# Side-chain requirements of an antibody Fv against a ricin B lectin domain

## The covered surface

The surface that the Fv covers on its target, a ricin B lectin domain-containing protein from Streptomyces sp. SID5473, is built from β-strands and their adjoining loops. The strands present tryptophan, histidine and tyrosine rings alongside glycines, while the loops supply backbone hydrogen-bonding groups and several acidic side chains.

Target sequence: MASDDETARAEDPPAVSGPPPASLPPDGYVRLRPVSAPQFCLTDGRVTDGRYTPLVAVQDLCSTVTPQATTLESLGGDSYRIVWHHPDYGKGCLKVLTEGTGRGLLEPWDDCTRSSRFHAELSGPPGGNTFVLRVDGQGCVGIRDGSPDAGAEAVMGRCTAADHQIFVIDPI

Starting Fv: VH: QVQLQQPGTELVKPGASVKLSCKASGYIRKLDQFHWVKQRPGQGLEWIGHIYWGNGKTNYNEKFKRMATLTVDKSSSTAYMQLSSLTSEDSAVYYCARGTNYWSGSMDYWGQGTSVTVSS VL: EIQMTQTTSSLSASLGDRVTISCRASQDLNDWLNWYQQKPDGTVKLLIYYSYKLHSGVPSRFSGSGSGTDYSLTISNLEQEDIATYFCQQNVLYPYTFGGGTKLEIK

Co-folded model of the target and the binder:
């Protein structure tokens, strides 16, 4: 039996490409669809009970909303801004609210220098297009209570990799 | 540019109704909102409510909900507010204003206001 | 509903002065605080939105600041055309509400 020499440094390291490829979200315009209800797209909406009236991210039927053309603007590595491009109103960048009655909600606004940094982490087979969206110190983007309903808010929560915290990111 | 045109004055008897108009010039986008704001002499500004141009959905200040009705007429590019059962407390200038910064929801274009006088 | 308080109802200042107008809310606004100028003829214009963002076409001598419940509008290098009443306004909770206004006069 050959001696166990797995720690040996005598052989050159493989000249292969870098670390195993992480699947990156697509370039260009995309939509973000929760795995828990993939007929829906993340889009702008409002909290239904009026406790917070500014626009927030909600899920709604991809087939009936005017799509928010979305780009994921790279900040290096797996980090992105989530950018909505409204044809009439221009650019809005998603920010996680950390205080007040809107805490945990994601809100678009026109100052992208203050937007949140989202880590798009592959959650599925290699080469796939399903991702967890994590923000340092704030958890993961999910659909409130895993709701199957149109209009349910996107909200930060503890990262569990549940279907309501996994998003298909595909070209539009 | 957008301009909002309001009639200058309305004289109304107590108990009557009035329908105030706000005619927009220029392109009005589906998600634009039209707000109505009351100002009595010597008092501040009070938000009455707003209406979405595209789908006509409304939100009202509860104080005004029983007397104010907001509508839009897309064919004439005009927003309307009907006020009913008027009293002398309703004598005021009524502004319409457009919400333009969709991401921020602010009121960036204002009409010149309609002065409503309720008197016998 | 959110109470908006501008405790200074009237303010006199000289041309060229730096003027600060305060606004306090009864609860956290998440920076959803706007400032409006009403000229003596009744014309109303947006100055500042989202607590600090200067609206297009507004002179850079206007600025906004604050967070939470306490906000301010600052006018540097006061000019004659700045004679007006200034209102803060919140749009985080229905009904939207305005402060009582601060009337600015030139000495």
């Amino acid at each position: 039996m050959a001696s166990d020499d797995e720690t040996a440094r005598a052989e050159d390291p493989p000249a292969v490409s870098g670390p195993p490829p992480a699947s990156l979200p697509p370039d260009g315009y995309v939509r973000l669809r929760p795995v828990s209800a993939p007929q829906f797209c993340l889009t702008d909406g409002r909290v239904t009970d009026g406790r917070y009236t500014p626009l927030v991210a909600v899920q709604d039927l991809c087939s009936t909303v005017t799509p928010q053309a979305t780009t994921l603007e790279s900040l290096g590595g797996d980090s992105y801004r989530i950018v909505w491009h409204h044809p009439d109103y221009g650019k809005g960048c998603l920010k996680v609210l950390t205080e007040g009655t809107g805490r945990g909600l994601l809100e678009p606004w026109d100052d992208c220098t203050r937007s949140s940094r989202f880590h798009a982490e592959l959650s599925g087979p290699p080469g796939g297009n399903t991702f967890v969206l994590r923000v340092d110190g704030q958890g993961c983007v999910g659909i409130r209570d895993g709701s199957p309903d149109a209009g349910a808010e996107a909200v930060m929560g503890r990262c569990t990799a549940a279907d309501h915290q996994i998003f298909v990111i595909d070209p539009i | 540019q957008v301009q909002l045109q309001q009639p200058g004055t309305e004289l109304v008897k107590p108990g009557a109704s009035v329908k105030l108009s706000c005619k927009a010039s220029g392109y009005i986008r589906k998600l634009d909102q039209f707000h109505w704001v009351k100002q009595r002499p010597g008092q501040g500004l009070e938000w009455i409510g707003h209406i979405y141009w595209g789908n006509g959905k409304t939100n009202y200040n509860e104080k005004f909900k029983r007397m104010a009705t907001l509508t839009v007429d897309k064919s004439s590019s005009t927003a309307y507010m009907q006020l009913s059962s008027l009293t002398s407390e309703d004598s005021a200038v009524y502004y319409c204003a457009r919400g333009t910064n969709y991401w921020s929801g602010s009121m960036d274009y204002w009409g010149q206001g309609t002065s409503v006088t309720v008197s016998s | 509903e959110i109470q908006m308080t501008q405790t200074t109802s009237s303010l006199s200042a000289s041309l060229g002065d730096r003027v600060t107008i305060s606004c306090r809310a009864s609860q956290d606004l998440n920076d959803w605080l706007n400032w409006y100028q009403q000229k003596p003829d009744g014309t109303v214009k947006l100055l500042i939105y989202y607590s600090y963002k200067l609206h297009s076409g507004v002179p850079s001598r206007f600025s906004g600041s604050g967070s939470g419940t306490d906000y301010s509008l600052t006018i540097s290098n006061l000019e004659q055309e700045d004679i007006a009443t200034y209102f803060c306004q919140q749009n985080v909770l229905y009904p939207y509400t305005f402060g009582g206004g601060t009337k600015l006069e030139i000495k």

All structures and effects on binding described here are computed rather than measured, and may be mistaken. Numbering is sequential along each chain and follows no antibody scheme. Binder residues carry the prefix VH or VL, and unprefixed residues belong to the target.

In the starting complex, CDR-H1 lies against Asp88 and Tyr89, and CDR-H3 meets the strands around His86. VL covers the loops bearing Thr53, Glu99 and Asp110. Each mutant is made from, and compared with, the baseline, meaning the best design up to that point.

## The Thr53 loop and the heavy-chain loops

The first mutant changes VL Val92 to Arg in CDR-L3 and is predicted to bind much more weakly. Valine rests against target Tyr52 and Pro54 while its backbone hydrogen-bonds to Thr53. Arginine keeps those bonds and adds one to Thr101, but it leaves Pro54, and VL Asn30 loses its bond to the Glu99 backbone. A long, charged side chain probably fits this compact site poorly.

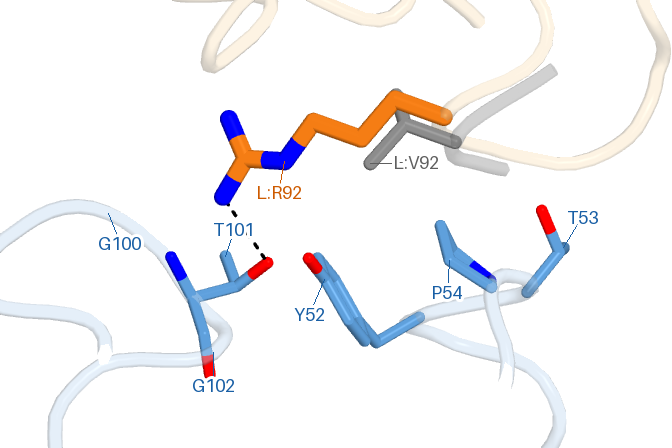
VL Val92 to Arg near target Tyr52, Thr53, Pro54 and Thr101, with the old side chain in gray, the new one in orange and target residues in blue. Throughout, dashed lines are the polar contacts of just the one model drawn; only those that persist from model to model count as bonds in the text.

VH Lys30 to Ala, in CDR-H1, is predicted to be tolerated, with no appreciable change. Lysine only grazes Thr66 and Tyr89, and alanine still brushes Tyr89, so little direct contact is at stake. The baseline keeps its lysine.

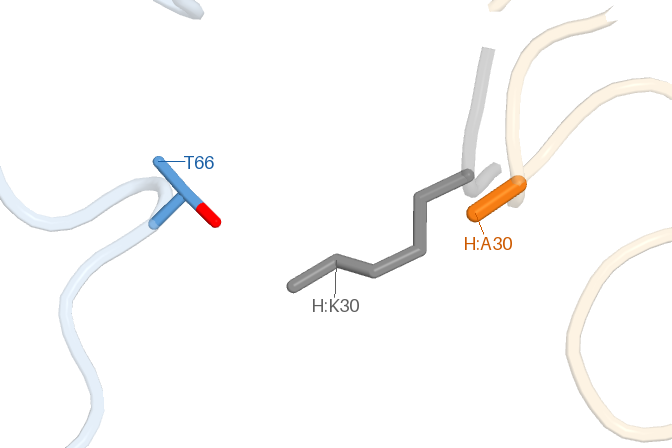
VH Lys30 to Ala, shown with target Thr66.

With VH Ser106 to Ala in CDR-H3, the mutant is superior by the score and becomes the baseline. Neither residue makes lasting contact with the target, and the salt bridge between VL Lys53 and Asp110 disappears. The contacts do not explain the gain, although an effect on the loop's own conformation is possible.

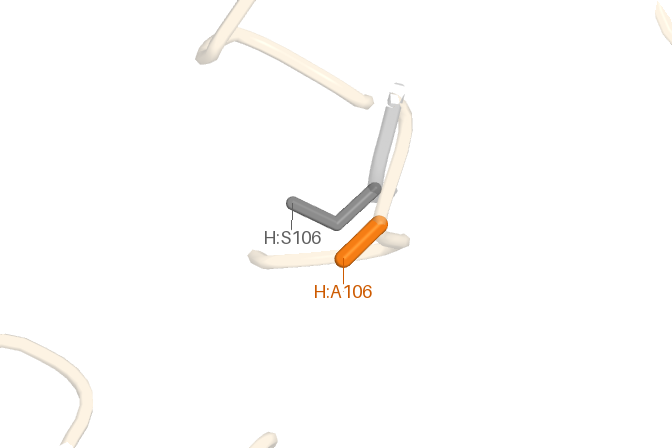
VH Ser106 to Ala, with no target residue near enough to be drawn.

Changing VH Leu31 to Tyr gives a design that is predicted to bind more tightly, and the substitution is carried forward. Leucine at this CDR-H1 position lies against Tyr89 and bonds to it through the backbone. Tyrosine preserves both interactions and also reaches His86, which suggests that a broad ring covers this aromatic patch better. Farther away, VL Asp31 gains contact with Trp109, and VL Tyr50 exchanges a hydrogen bond to Glu107 for one to the Asp110 backbone.

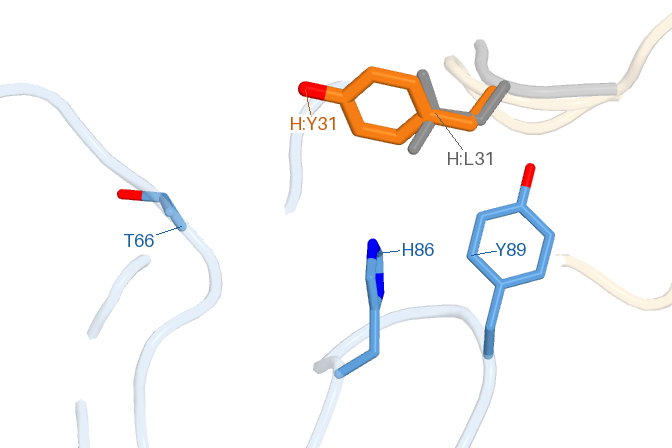
VH Leu31 to Tyr beside target Thr66, His86 and Tyr89.

## The margins of CDR-L2 and CDR-H1

VL Lys53 to Pro is predicted to be highly damaging. In the baseline this CDR-L2 lysine merely skims Asp111, and proline makes no stable contact. The other losses are remote: VH Trp103 parts from Trp109, and VL Asn30 from target Tyr52 and the Glu99 backbone. Because proline restricts the backbone and lacks an amide hydrogen, it may distort the loop and shift how the Fv sits.

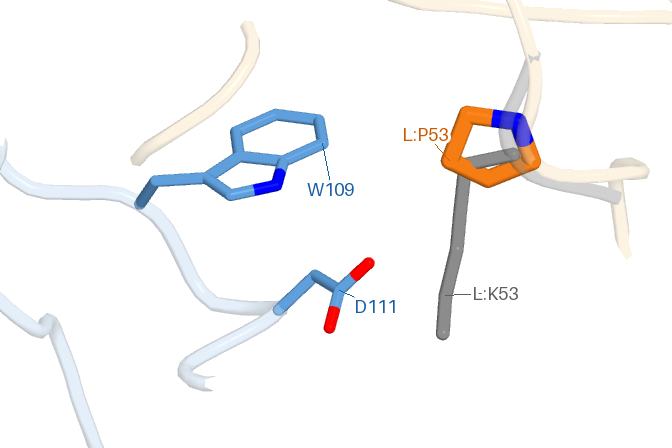
VL Lys53 to Pro, shown with target Trp109 and Asp111.

VH Lys30 to Ala, repeated on the current baseline, is far inferior by the score. Only a glancing contact with Tyr89 is lost directly, but VH Tyr31 leaves His86 and VH Asp32 loses its hydrogen bonds to Tyr89. Since the same substitution is neutral in the starting design, its cost appears to depend on VH Tyr31, VH Ala106 or both.

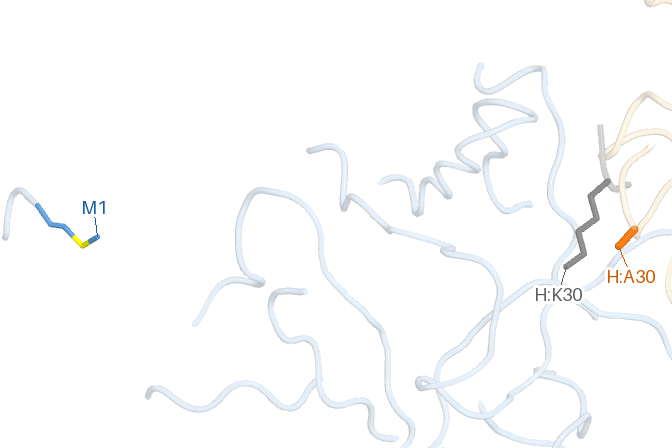
VH Lys30 to Ala, shown with target Met1.

The mutant carrying VH Lys30 to Leu is predicted to bind far more weakly. No reliable placement on the target emerges, so its contacts cannot be interpreted. With both a small and a larger nonpolar residue disfavored in this background, lysine may be supporting the arrangement of CDR-H1, and it is retained.

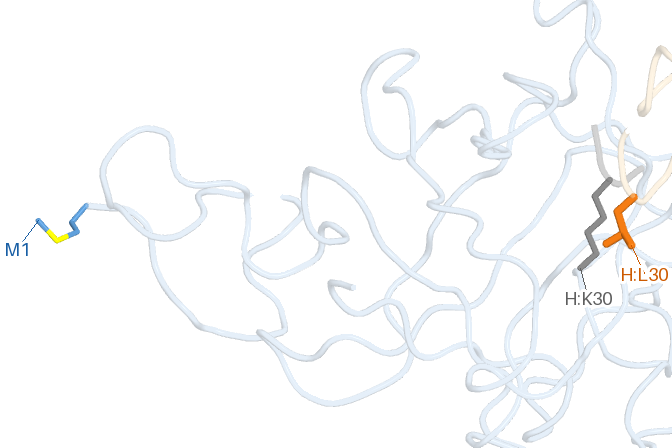
VH Lys30 to Leu, shown with target Met1.

## The patch around Tyr89

In CDR-H3, VH Tyr102 to Phe is inferior by the score. Phenylalanine occupies the same site among Asp44, Leu55, His86 and Tyr89, but cannot donate tyrosine's hydrogen bond to Asp44. The likely cost is an acidic group left beside a ring without its polar partner.

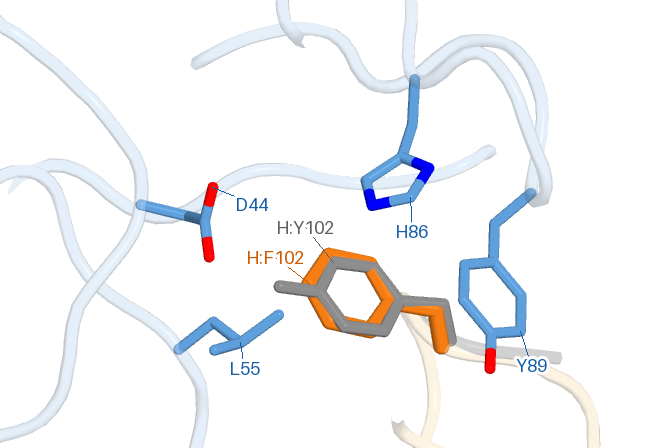
VH Tyr102 to Phe among target Asp44, Leu55, His86 and Tyr89.

VH Arg29 to Tyr, in CDR-H1, is predicted to be severely damaging. Arginine lies along Asp88 and Tyr89 and hydrogen-bonds to the Asp88 backbone. Tyrosine touches both residues and makes its own bond to Asp88, yet VH Tyr31 loses its interactions with His86 and Tyr89. A flexible, positive side chain may suit this acidic spot while leaving the rest of the loop free to settle.

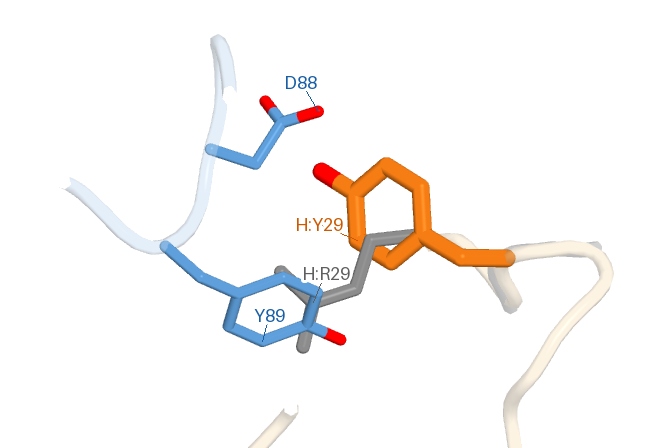
VH Arg29 to Tyr near target Asp88 and Tyr89, with the old binder superimposed on the new pose.

## The light-chain contacts around Pro54

When the substitution is VL Val92 to Ser, the Fv is predicted to bind much more weakly. The backbone bonds to Thr53 survive, but serine no longer rests on target Tyr52 or Pro54, and both VH Trp103 and VL Trp32 lose contact with Trp109. Together with the arginine mutant, this suggests that the position needs modest nonpolar bulk as well as its backbone bonds.

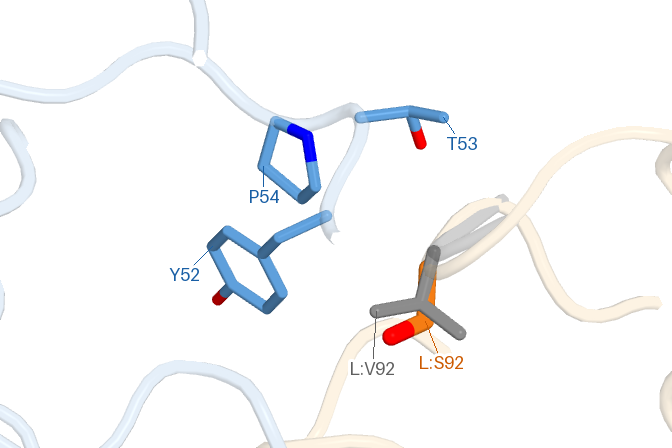
VL Val92 to Ser beside target Tyr52, Thr53 and Pro54.

VL Asn30 to His, in CDR-L1, is predicted to be damaging. Histidine retains asparagine's contact with target Tyr52 and its bond to the Glu99 backbone, and adds packing and hydrogen bonds within the stretch from Gly100 to Gly102. However, VH Trp103 and VL Trp32 again separate from Trp109. The larger side chain may gain its local contacts at the expense of the overall fit.

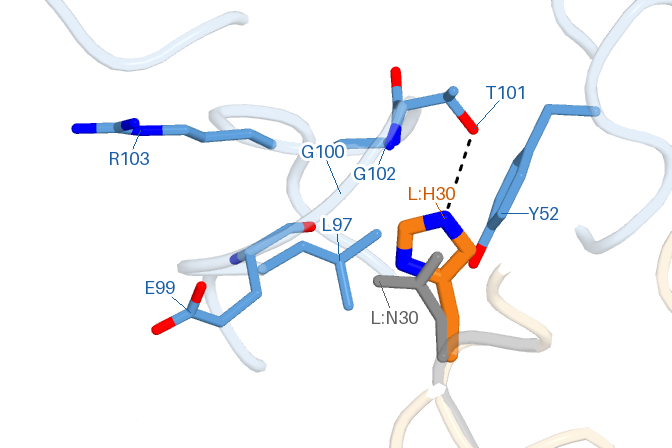
VL Asn30 to His with target Tyr52, Leu97 and the segment from Glu99 to Arg103.

The mutant with VL Trp32 to Glu is predicted to bind more tightly and becomes the baseline. Tryptophan at this CDR-L1 position hydrogen-bonds to target Tyr52 and Glu107 and lies against Pro54, Glu107 and Trp109. Glutamate keeps only the Pro54 contact and brings a like charge close to Glu107, so its own contacts do not account for the gain. Removing the bulky ring may let the loop settle differently, since VL Asp28 now meets Glu99 and VL Asn30 meets Leu97 and Glu99. VH Trp103 loses Trp109 and VL Val92 loses Pro54, so neither contact seems indispensable.

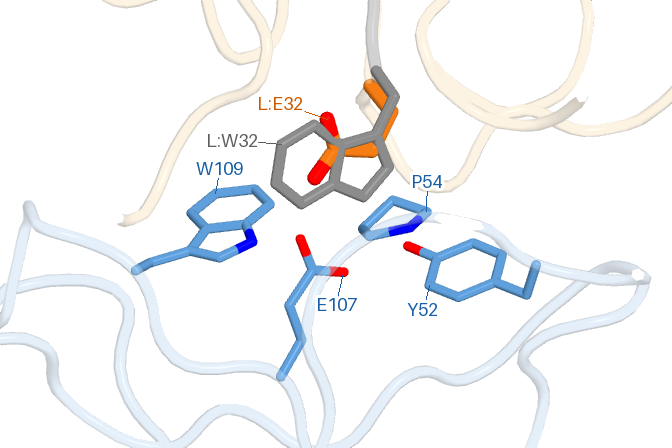
VL Trp32 to Glu among target Tyr52, Pro54, Glu107 and Trp109.

## Either side of Trp109

By the score, VH Trp103 to Phe is far inferior. The CDR-H3 tryptophan spans Trp84, His86, Lys91, Gly92, Pro108 and Asp110, and hydrogen-bonds to the Lys91 backbone. Phenylalanine reaches only Lys91, Gly92 and Pro108, and the bond is gone. The site appears to need the breadth of the indole ring, and probably its hydrogen-bond donor too.

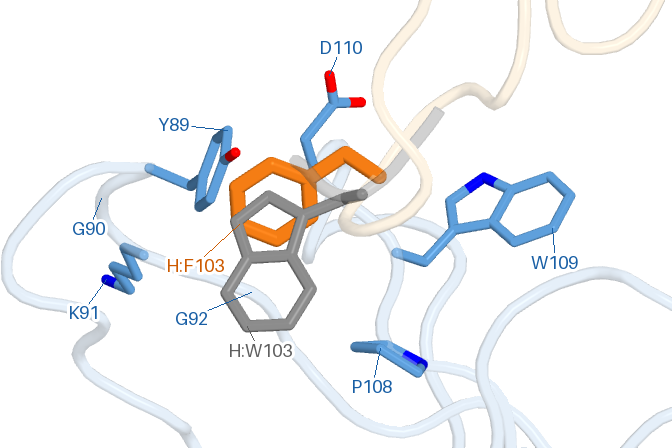
VH Trp103 to Phe with the target segments from Tyr89 to Gly92 and from Pro108 to Asp110.

VL Tyr52 to Met, in CDR-L2, is predicted to bind about as tightly as the baseline and is not adopted. Tyrosine lies against Trp109 and Arg114 and bonds to Asp111, whereas methionine keeps only Arg114. New contacts may compensate, as VH Trp103 regains Trp109 and VL Tyr50 reaches Asp111.

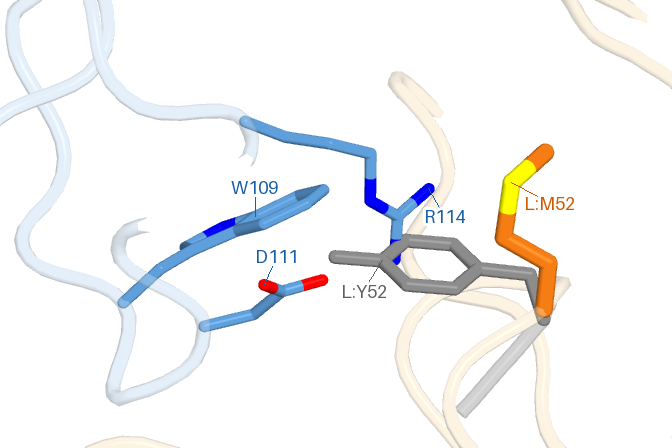
VL Tyr52 to Met near target Trp109, Asp111 and Arg114.

## The interface as a whole

The best design combines VH Ser106 to Ala, VH Leu31 to Tyr and VL Trp32 to Glu. It is far superior to the starting Fv by the score, and its interface is modelled with confidence.

Final Fv: VH: QVQLQQPGTELVKPGASVKLSCKASGYIRKYDQFHWVKQRPGQGLEWIGHIYWGNGKTNYNEKFKRMATLTVDKSSSTAYMQLSSLTSEDSAVYYCARGTNYWSGAMDYWGQGTSVTVSS VL: EIQMTQTTSSLSASLGDRVTISCRASQDLNDELNWYQQKPDGTVKLLIYYSYKLHSGVPSRFSGSGSGTDYSLTISNLEQEDIATYFCQQNVLYPYTFGGGTKLEIK

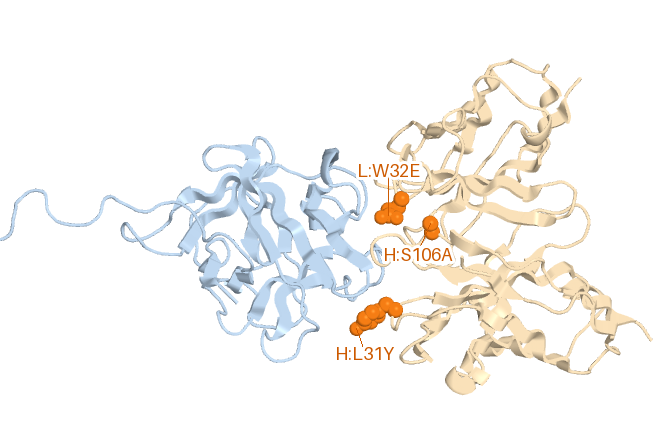
The final complex, with the target in pale blue, the binder in pale orange and the side chains that differ from the start as orange spheres.

Over the target's strands, the predictions favor aromatic side chains: tryptophan at VH 103 to span the surface around Gly92, tyrosine at VH 102 to bond with Asp44, and tyrosine at VH 31 to cover His86 and Tyr89. Beside them, they favor arginine at VH 29 against Asp88 and, despite little or no direct contact, lysine at VH 30 and alanine at VH 106.

Against the target's loops, they favor a compact nonpolar valine at VL 92, asparagine over histidine at VL 30, and glutamate over tryptophan at VL 32, while VL 52 accepts either tyrosine or methionine. They argue against phenylalanine at VH 102 or 103, tyrosine at VH 29, proline at VL 53, and long charged or small polar residues at VL 92. Alanine and leucine at VH 30 are also best avoided once the two heavy-chain substitutions are in place.